Interviewer: The target is UPF0212 protein AF_0282 from Archaeoglobus fulgidus: MPDYLVVLQAAWIVRKARSVEDAMNIAVAEAGKKLNPDLDFVKIDVGDTACPKCNSPLKAVFMVAGVALVGLIFEMKVFNAKSPEHAAKIAKYEIGKRMPRIPLEVIEVAEIE

The starting nanobody, numbered sequentially, is: DVQLVESGGGLVQAGGSLRLSCAASGFTFSIRFMYWGRQAPGKGREWVSFISPLSSETAYASSVKGRFTISRDNAKNTLYLQMNNLKPEDTALYYCAKPSTLPGSNDEVSWGQGTQVTVSS

Backbone model:
Amino acid sequence: MPDYLVVLQAAWIVRKARSVEDAMNIAVAEAGKKLNPDLDFVKIDVGDTACPKCNSPLKAVFMVAGVALVGLIFEMKVFNAKSPEHAAKIAKYEIGKRMPRIPLEVIEVAEIE
Amino acid sequence: DVQLVESGGGLVQAGGSLRLSCAASGFTFSIRFMYWGRQAPGKGREWVSFISPLSSETAYASSVKGRFTISRDNAKNTLYLQMNNLKPEDTALYYCAKPSTLPGSNDEVSWGQGTQVTVSS
Repeated sequence: MPDYLVVLQAAWIVRKARSVEDAMNIAVAEAGKKLNPDLDFVKIDVGDTACPKCNSPLKAVFMVAGVALVGLIFEMKVFNAKSPEHAAKIAKYEIGKRMPRIPLEVIEVAEIE
Repeated sequence: DVQLVESGGGLVQAGGSLRLSCAASGFTFSIRFMYWGRQAPGKGREWVSFISPLSSETAYASSVKGRFTISRDNAKNTLYLQMNNLKPEDTALYYCAKPSTLPGSNDEVSWGQGTQVTVSS
């Protein structure tokens, strides 16, 4: 059975951010802390998102009065899944149970070897 | 409009190196898998390499594995291909590609016009 890479996106709130760069670093660190140690192989970084209505790119970071909304991208390898849909369900479940109040969106699934 | 513009091709002697670039616009580059392909004279298109959005996964055709390295800079919306130890068999038009996300969707595969790489003996 093939392995899959699942790409997911979340919106992350950082309070008391001192700058855009600070907000990005905090968001990645906080998300990573929630996945550690069981999912420490999941790659996390900041990424632009797409508008759900028009599919236009949106900025990864929006900051007002020390509060930032940061777009995070997750890449999770799922071994020996039955299908791309199965891999997506596994990834969404495993990440989601470690951050239950954070909505997750599966963006793309690709077979890898 | 999706635009993919390749550069960095040229004439190089066997054993040499080149670095190709692909400037991307018109879509959210940082969340998409990206591909390099090539087409040699009189042959069909051949995939060369792909890279995941955050670079955690890369893959290479067996003919280039160990010699070529794919990378990306999401801040610059740019895809790269470092080509080392070039062989005459690597002579081709090299193009980057953005894959389609779903079967039957309006999101079709997009290719650039390509940049020519010619490897002499």

Designer: All structures and binding effects here are predicted, not measured.

Interviewer: How would binding shift if the nanobody took on Pro99 to Leu, in CDR3?

Designer: It is predicted to strengthen, so this mutant becomes the template. Either residue only grazes target Glu108, but nearby binder residues gain: Thr101 makes a backbone hydrogen bond to that glutamate, while Leu102 and Pro103 meet target Ile107 and Glu85. Removing proline may let the loop settle differently.

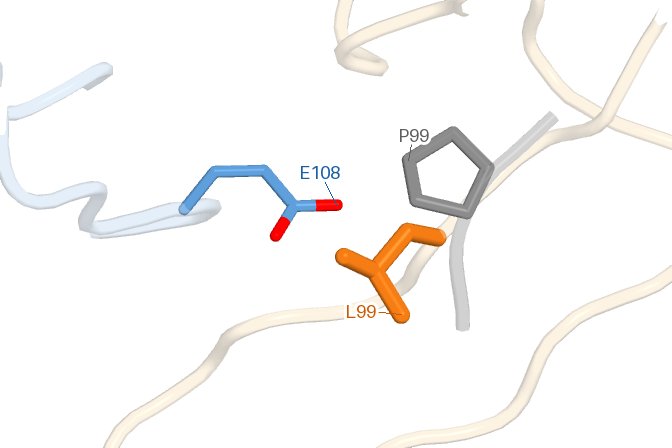
Pro99 to Leu near target Glu108, with the old side chain gray, the new one orange and the target blue. Each close-up shows one of several predicted models, with close polar atoms joined by dashes; the text follows the consensus of the predictions, so the two can differ.

Interviewer: Would Ser100 to Gly be expected to raise or lower binding?

Designer: Neither, so the template stays. Both residues merely brush target Glu108, which loses the backbone hydrogen bond from binder Thr101 but gains contact with binder Leu102.

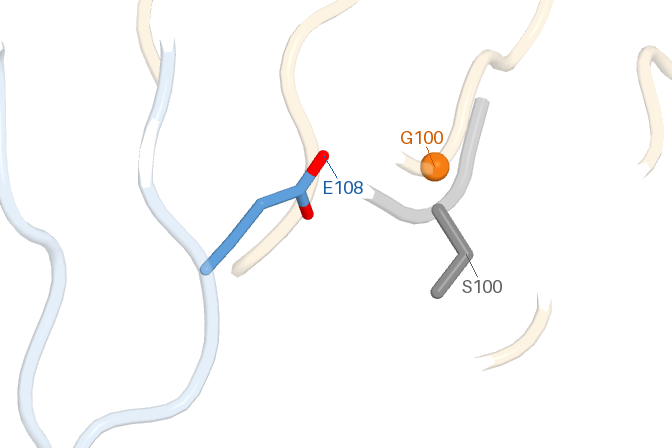
Ser100 to Gly near target Glu108.

Interviewer: Assume Thr28 to Asn, Ile31 to Ala and Thr101 to Gly come together. Is binding predicted to drop?

Designer: Yes, it is. In CDR1, Asn28 adds a hydrogen bond to target Asp48, but Ala31 no longer reaches target Ile73. In CDR3, Gly101 gives up hydrogen bonds to target Glu108 and Val109. Either loss could matter, and no single mutation can be blamed.

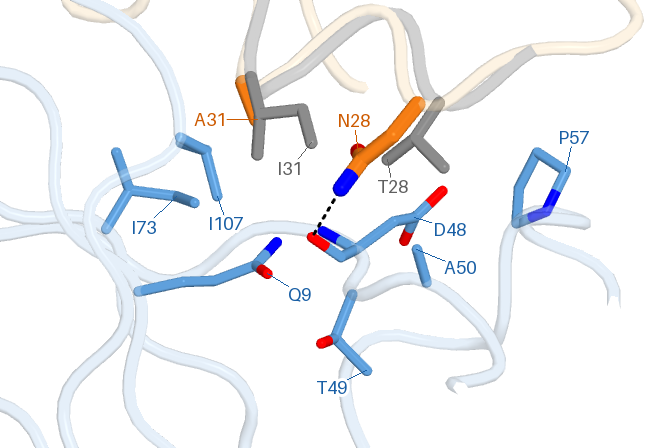
Thr28 to Asn and Ile31 to Ala, with target Asp48, Thr49, Ile73 and Ile107.

Interviewer: Does Leu99 to Arg retain, exceed or fall short of the template's binding?

Designer: It is predicted to far exceed it, and is carried forward. Arginine, like leucine, hardly touches target Glu108, and binder Thr101 and Leu102 lose interactions, so contacts don't explain the gain. Longer-range attraction to the acidic surface is one possibility.

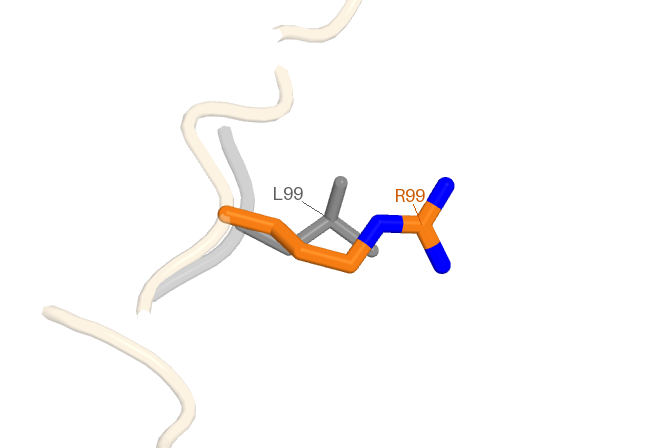
Leu99 to Arg, with no target residue close enough to draw.

Interviewer: Do Ile31 to Leu, Phe33 to Ile and Pro103 to Ile together improve or worsen binding?

Designer: They improve predicted binding, giving a new template. Leu31 keeps target Ile73 and Ile107 and adds Gln9, Thr49 and Ala50. Ile33 keeps phenylalanine's partners and adds a backbone hydrogen bond to target Glu108. Where proline skimmed the surface, Ile103 nestles against target Glu85, Ala88, Val106 and Val109. This mutant alone cannot divide the credit.

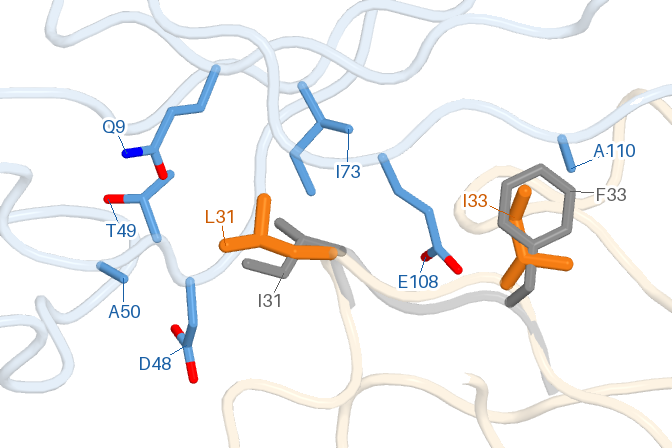
Ile31 to Leu and Phe33 to Ile, with target Gln9, Thr49, Ile73, Glu108 and Ala110.

Interviewer: Pick the word for binding after Leu31 to Ile alone: stronger or weaker?

Designer: Neither; it is computed to be about equal, and Leu31 stays. Isoleucine loses target Gln9, Thr49 and Ala50 but holds Ile73 and Ile107, suggesting that those hydrophobic partners suffice.

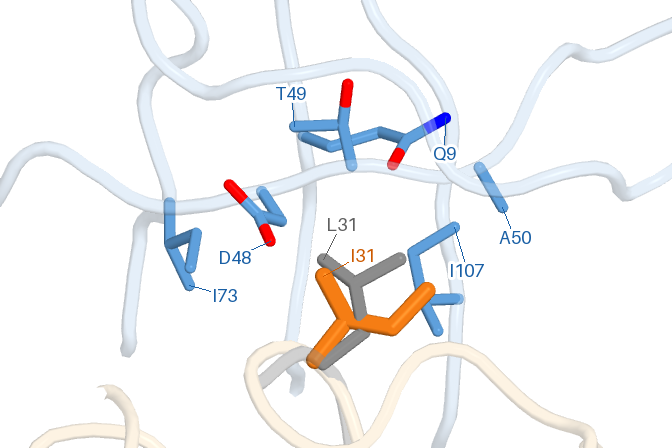
Leu31 to Ile, with target Gln9, Thr49, Ala50, Ile73 and Ile107.

Interviewer: How would binding shift with Gly104 to Asn, in CDR3?

Designer: It is predicted to weaken slightly. Glycine grazes target Pro84 and Glu85, whereas asparagine finds no steady partner. Binder Ile103 also slips off target Ala88 and Val106, though that need not be the cause.

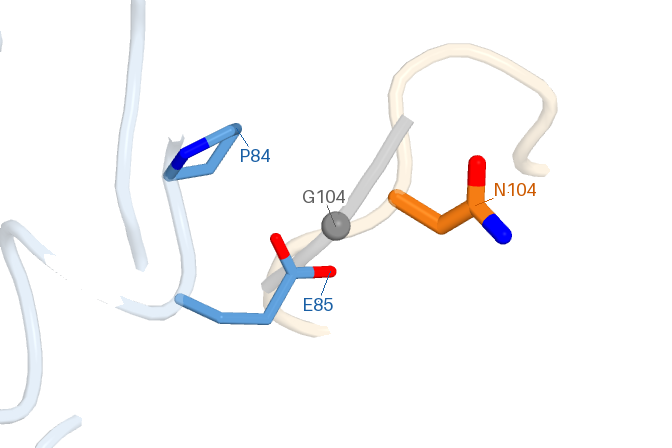
Gly104 to Asn near target Pro84 and Glu85.

Interviewer: Would Leu54 to Trp, in CDR2, be expected to raise or lower binding?

Designer: Lower it, most likely by a lot. Leucine fits among target Lys43, Ile44, Asp45, Ile73 and Glu75. Tryptophan trades the first two for target Val46 and Gly47, losing the backbone hydrogen bond to Lys43, and binder Thr28 loses its contacts. The ring may be too bulky to sit there.

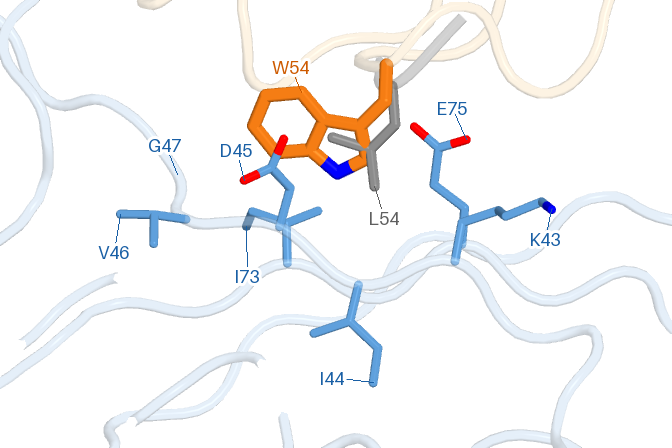
Leu54 to Trp, with target Lys43 through Gly47, Ile73 and Glu75.

Interviewer: Assume Ser52 to Thr, Arg99 to Leu and Gly104 to Thr are introduced. Is binding predicted to drop?

Designer: Yes, sharply. Thr52 keeps the hydrogen bond to target Glu75 and adds target Leu5, Leu99 remains marginal, and Thr104 has no stable contact. Given the earlier comparison at 99, losing arginine is the likeliest cause, but it isn't isolated here.

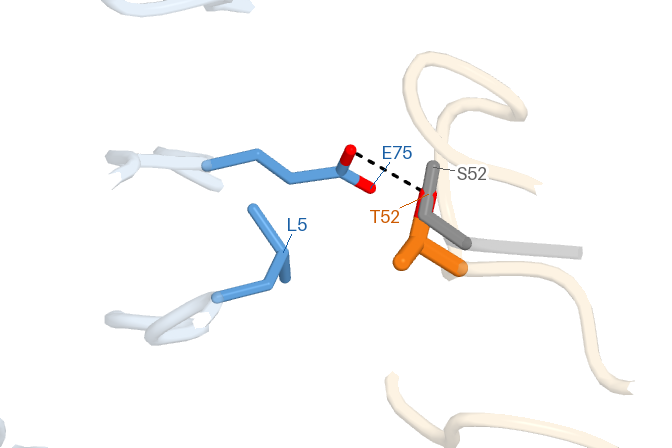
Ser52 to Thr, with target Leu5 and Glu75.

Interviewer: Does Leu54 to Asn retain, exceed or fall short of the template's binding?

Designer: It falls far short in the predictions. Asparagine hydrogen-bonds to target Glu75 but abandons Lys43, Ile44, Asp45 and Ile73. Together with tryptophan's result, this suggests the site wants a medium-sized hydrophobic side chain.

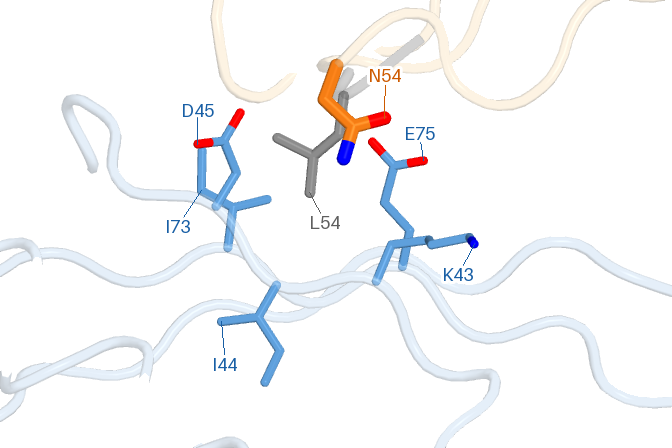
Leu54 to Asn, with target Lys43, Ile44, Asp45, Ile73 and Glu75.

Interviewer: Can you tell me whether Ile33 to Phe, in CDR1, improves or worsens binding?

Designer: It worsens modelled binding. Both residues lie against target Leu5, Val7, Glu108 and Ala110, and here both make the backbone hydrogen bond. Binder Arg99 gains a salt bridge to target Glu108, but binder Leu31 and Ile103 lose contacts. Perhaps the larger ring keeps those residues from seating fully.

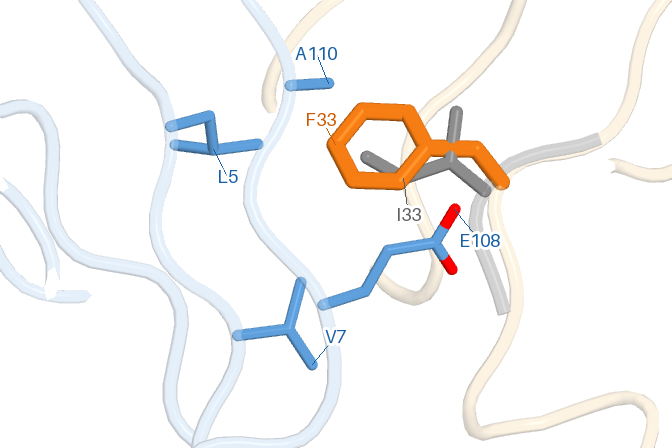
Ile33 to Phe, with target Leu5, Val7, Glu108 and Ala110.

Interviewer: Stronger or weaker for Ser56 to Glu, in CDR2?

Designer: Weaker, by prediction. Glutamate still touches target Lys43 but loses serine's hydrogen bond to target Glu75. Putting a negative charge near that carboxylate probably adds repulsion.

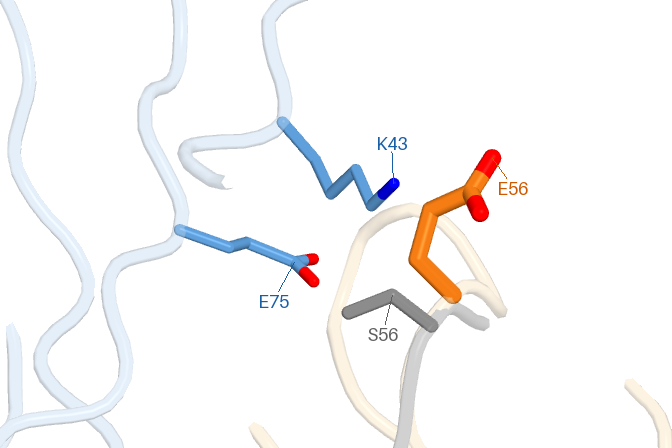
Ser56 to Glu, with target Lys43 and Glu75.

Interviewer: How would binding shift with Gly104 to Asp?

Designer: It isn't expected to shift, so glycine stays. Aspartate gives up glycine's faint contacts, and binder Ile103 leaves target Ala88 and Val106. Asparagine does the same, so those losses don't explain the small difference between them.

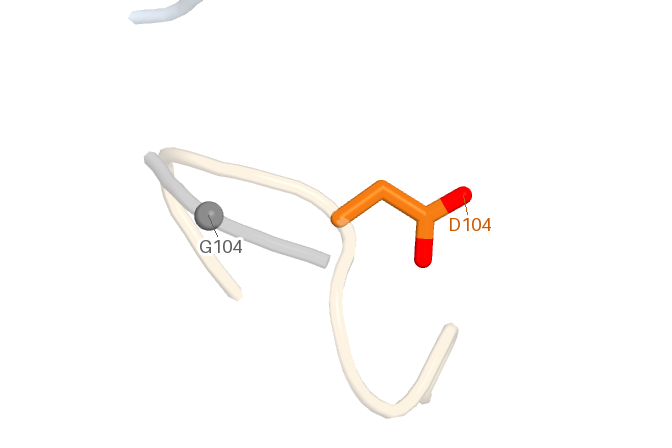
Gly104 to Asp, with the old binder overlaid on the new pose and no target residue close enough to draw.

Interviewer: Would Arg32 to Asn, Tyr35 to Ile and Pro53 to Arg together be expected to raise or lower binding?

Designer: Lower it greatly. In the template, Arg32 forms a salt bridge with target Glu108, Tyr35 brushes target Ala110, and Pro53 rests on target Val7. The mutant cannot be placed reliably, so its contacts are unknown. Losing the bridge or forcing arginine against valine could each hurt.

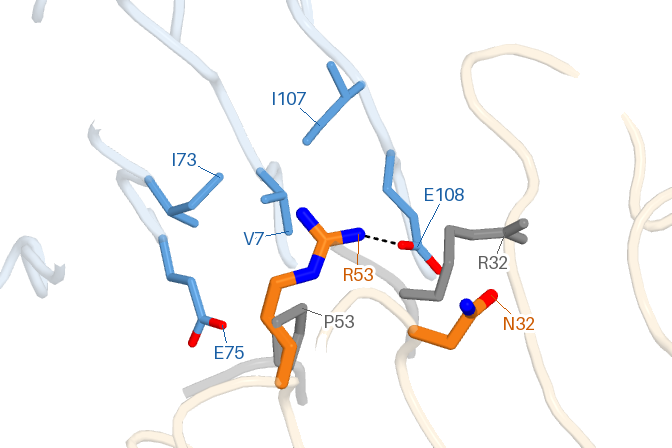
Pro53 to Arg and Arg32 to Asn, with target Val7, Ile73, Glu75, Ile107 and Glu108.

Interviewer: Assume Ser30 to Trp, in CDR1. Is binding predicted to drop?

Designer: Yes. Tryptophan keeps the hydrogen bond to target Asp48's backbone and spreads over target Gly47, Asp48, Thr49, Ala60 and Ile73. However, binder Thr28 loses its contacts and binder Leu31 leaves target Thr49, so the ring seems to displace its neighbours.

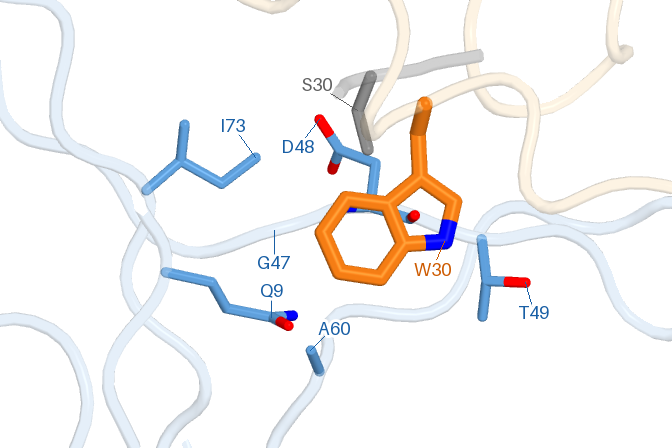
Ser30 to Trp, with target Gly47, Asp48, Thr49, Ala60 and Ile73.

Interviewer: Does Ile103 to Pro retain, exceed or fall short of the template's binding?

Designer: It is predicted to fall far short. Proline keeps target Glu85 but loses Ala88, Val106 and Val109, and CDR1 loosens too. Isoleucine probably anchors CDR3 in this hydrophobic patch between the target's helix and strand.

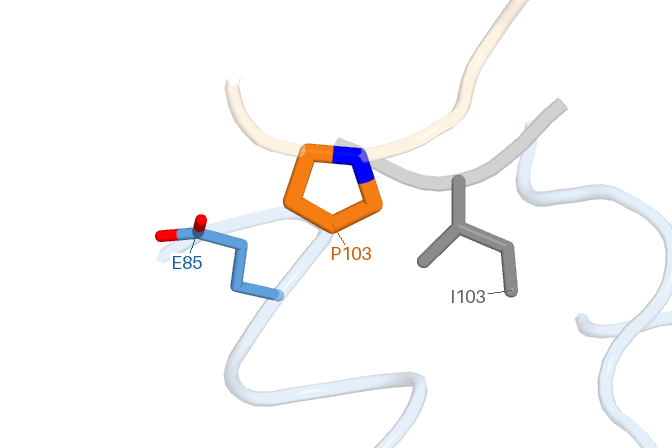
Ile103 to Pro near target Glu85, with the old binder overlaid on the new pose.

Interviewer: Does Gly104 to Met improve or worsen binding?

Designer: Neither; the prediction looks neutral. Methionine reaches target Ala110 and Glu111 and pairs backbones with Val109, while binder Ile103 loses target Ala88 and Val106. Gains and losses may cancel, and glycine stays.

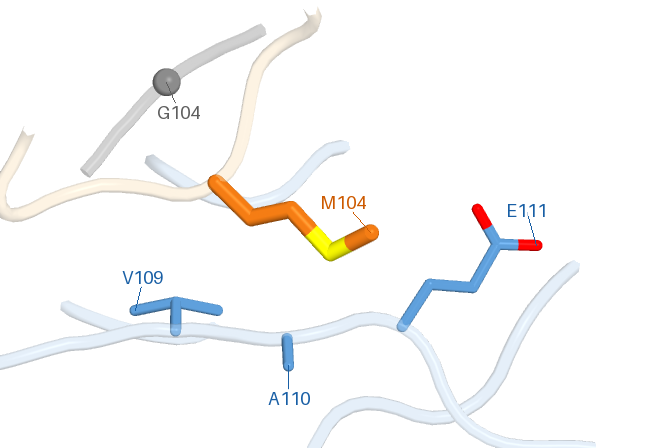
Gly104 to Met near target Val109, Ala110 and Glu111, with the old binder overlaid on the new pose.

Interviewer: Which design is best overall?

Designer: The one carrying Ile31 to Leu, Phe33 to Ile, Pro99 to Arg and Pro103 to Ile. Its interface is modelled confidently, and its predicted binding far exceeds that of the start: DVQLVESGGGLVQAGGSLRLSCAASGFTFSLRIMYWGRQAPGKGREWVSFISPLSSETAYASSVKGRFTISRDNAKNTLYLQMNNLKPEDTALYYCAKRSTLIGSNDEVSWGQGTQVTVSS

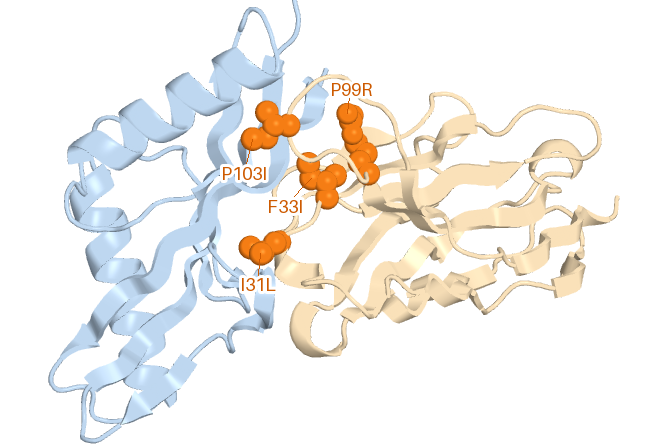
The final complex, with the target pale blue, the binder pale orange and the changed side chains as orange spheres.

Interviewer: What does this target want from a binder?

Designer: The predictions favor medium-sized aliphatic side chains against its strands and adjoining helix: Leu54, Ile103, Ile33, and leucine or isoleucine at 31. They also favor Arg99, despite its scant contact, and Ser56 beside target Glu75. Binder Arg32, Ser52 and Pro53 supply a salt bridge, a hydrogen bond and hydrophobic contact, though none is tested alone. Changes tried at 100 and 104 gain nothing.

The predictions disfavor tryptophan at 30 or 54, phenylalanine at 33, asparagine at 54, glutamate at 56 and proline at 99 or 103. A side chain that fits without dislodging its neighbours appears to serve better than one that simply touches more.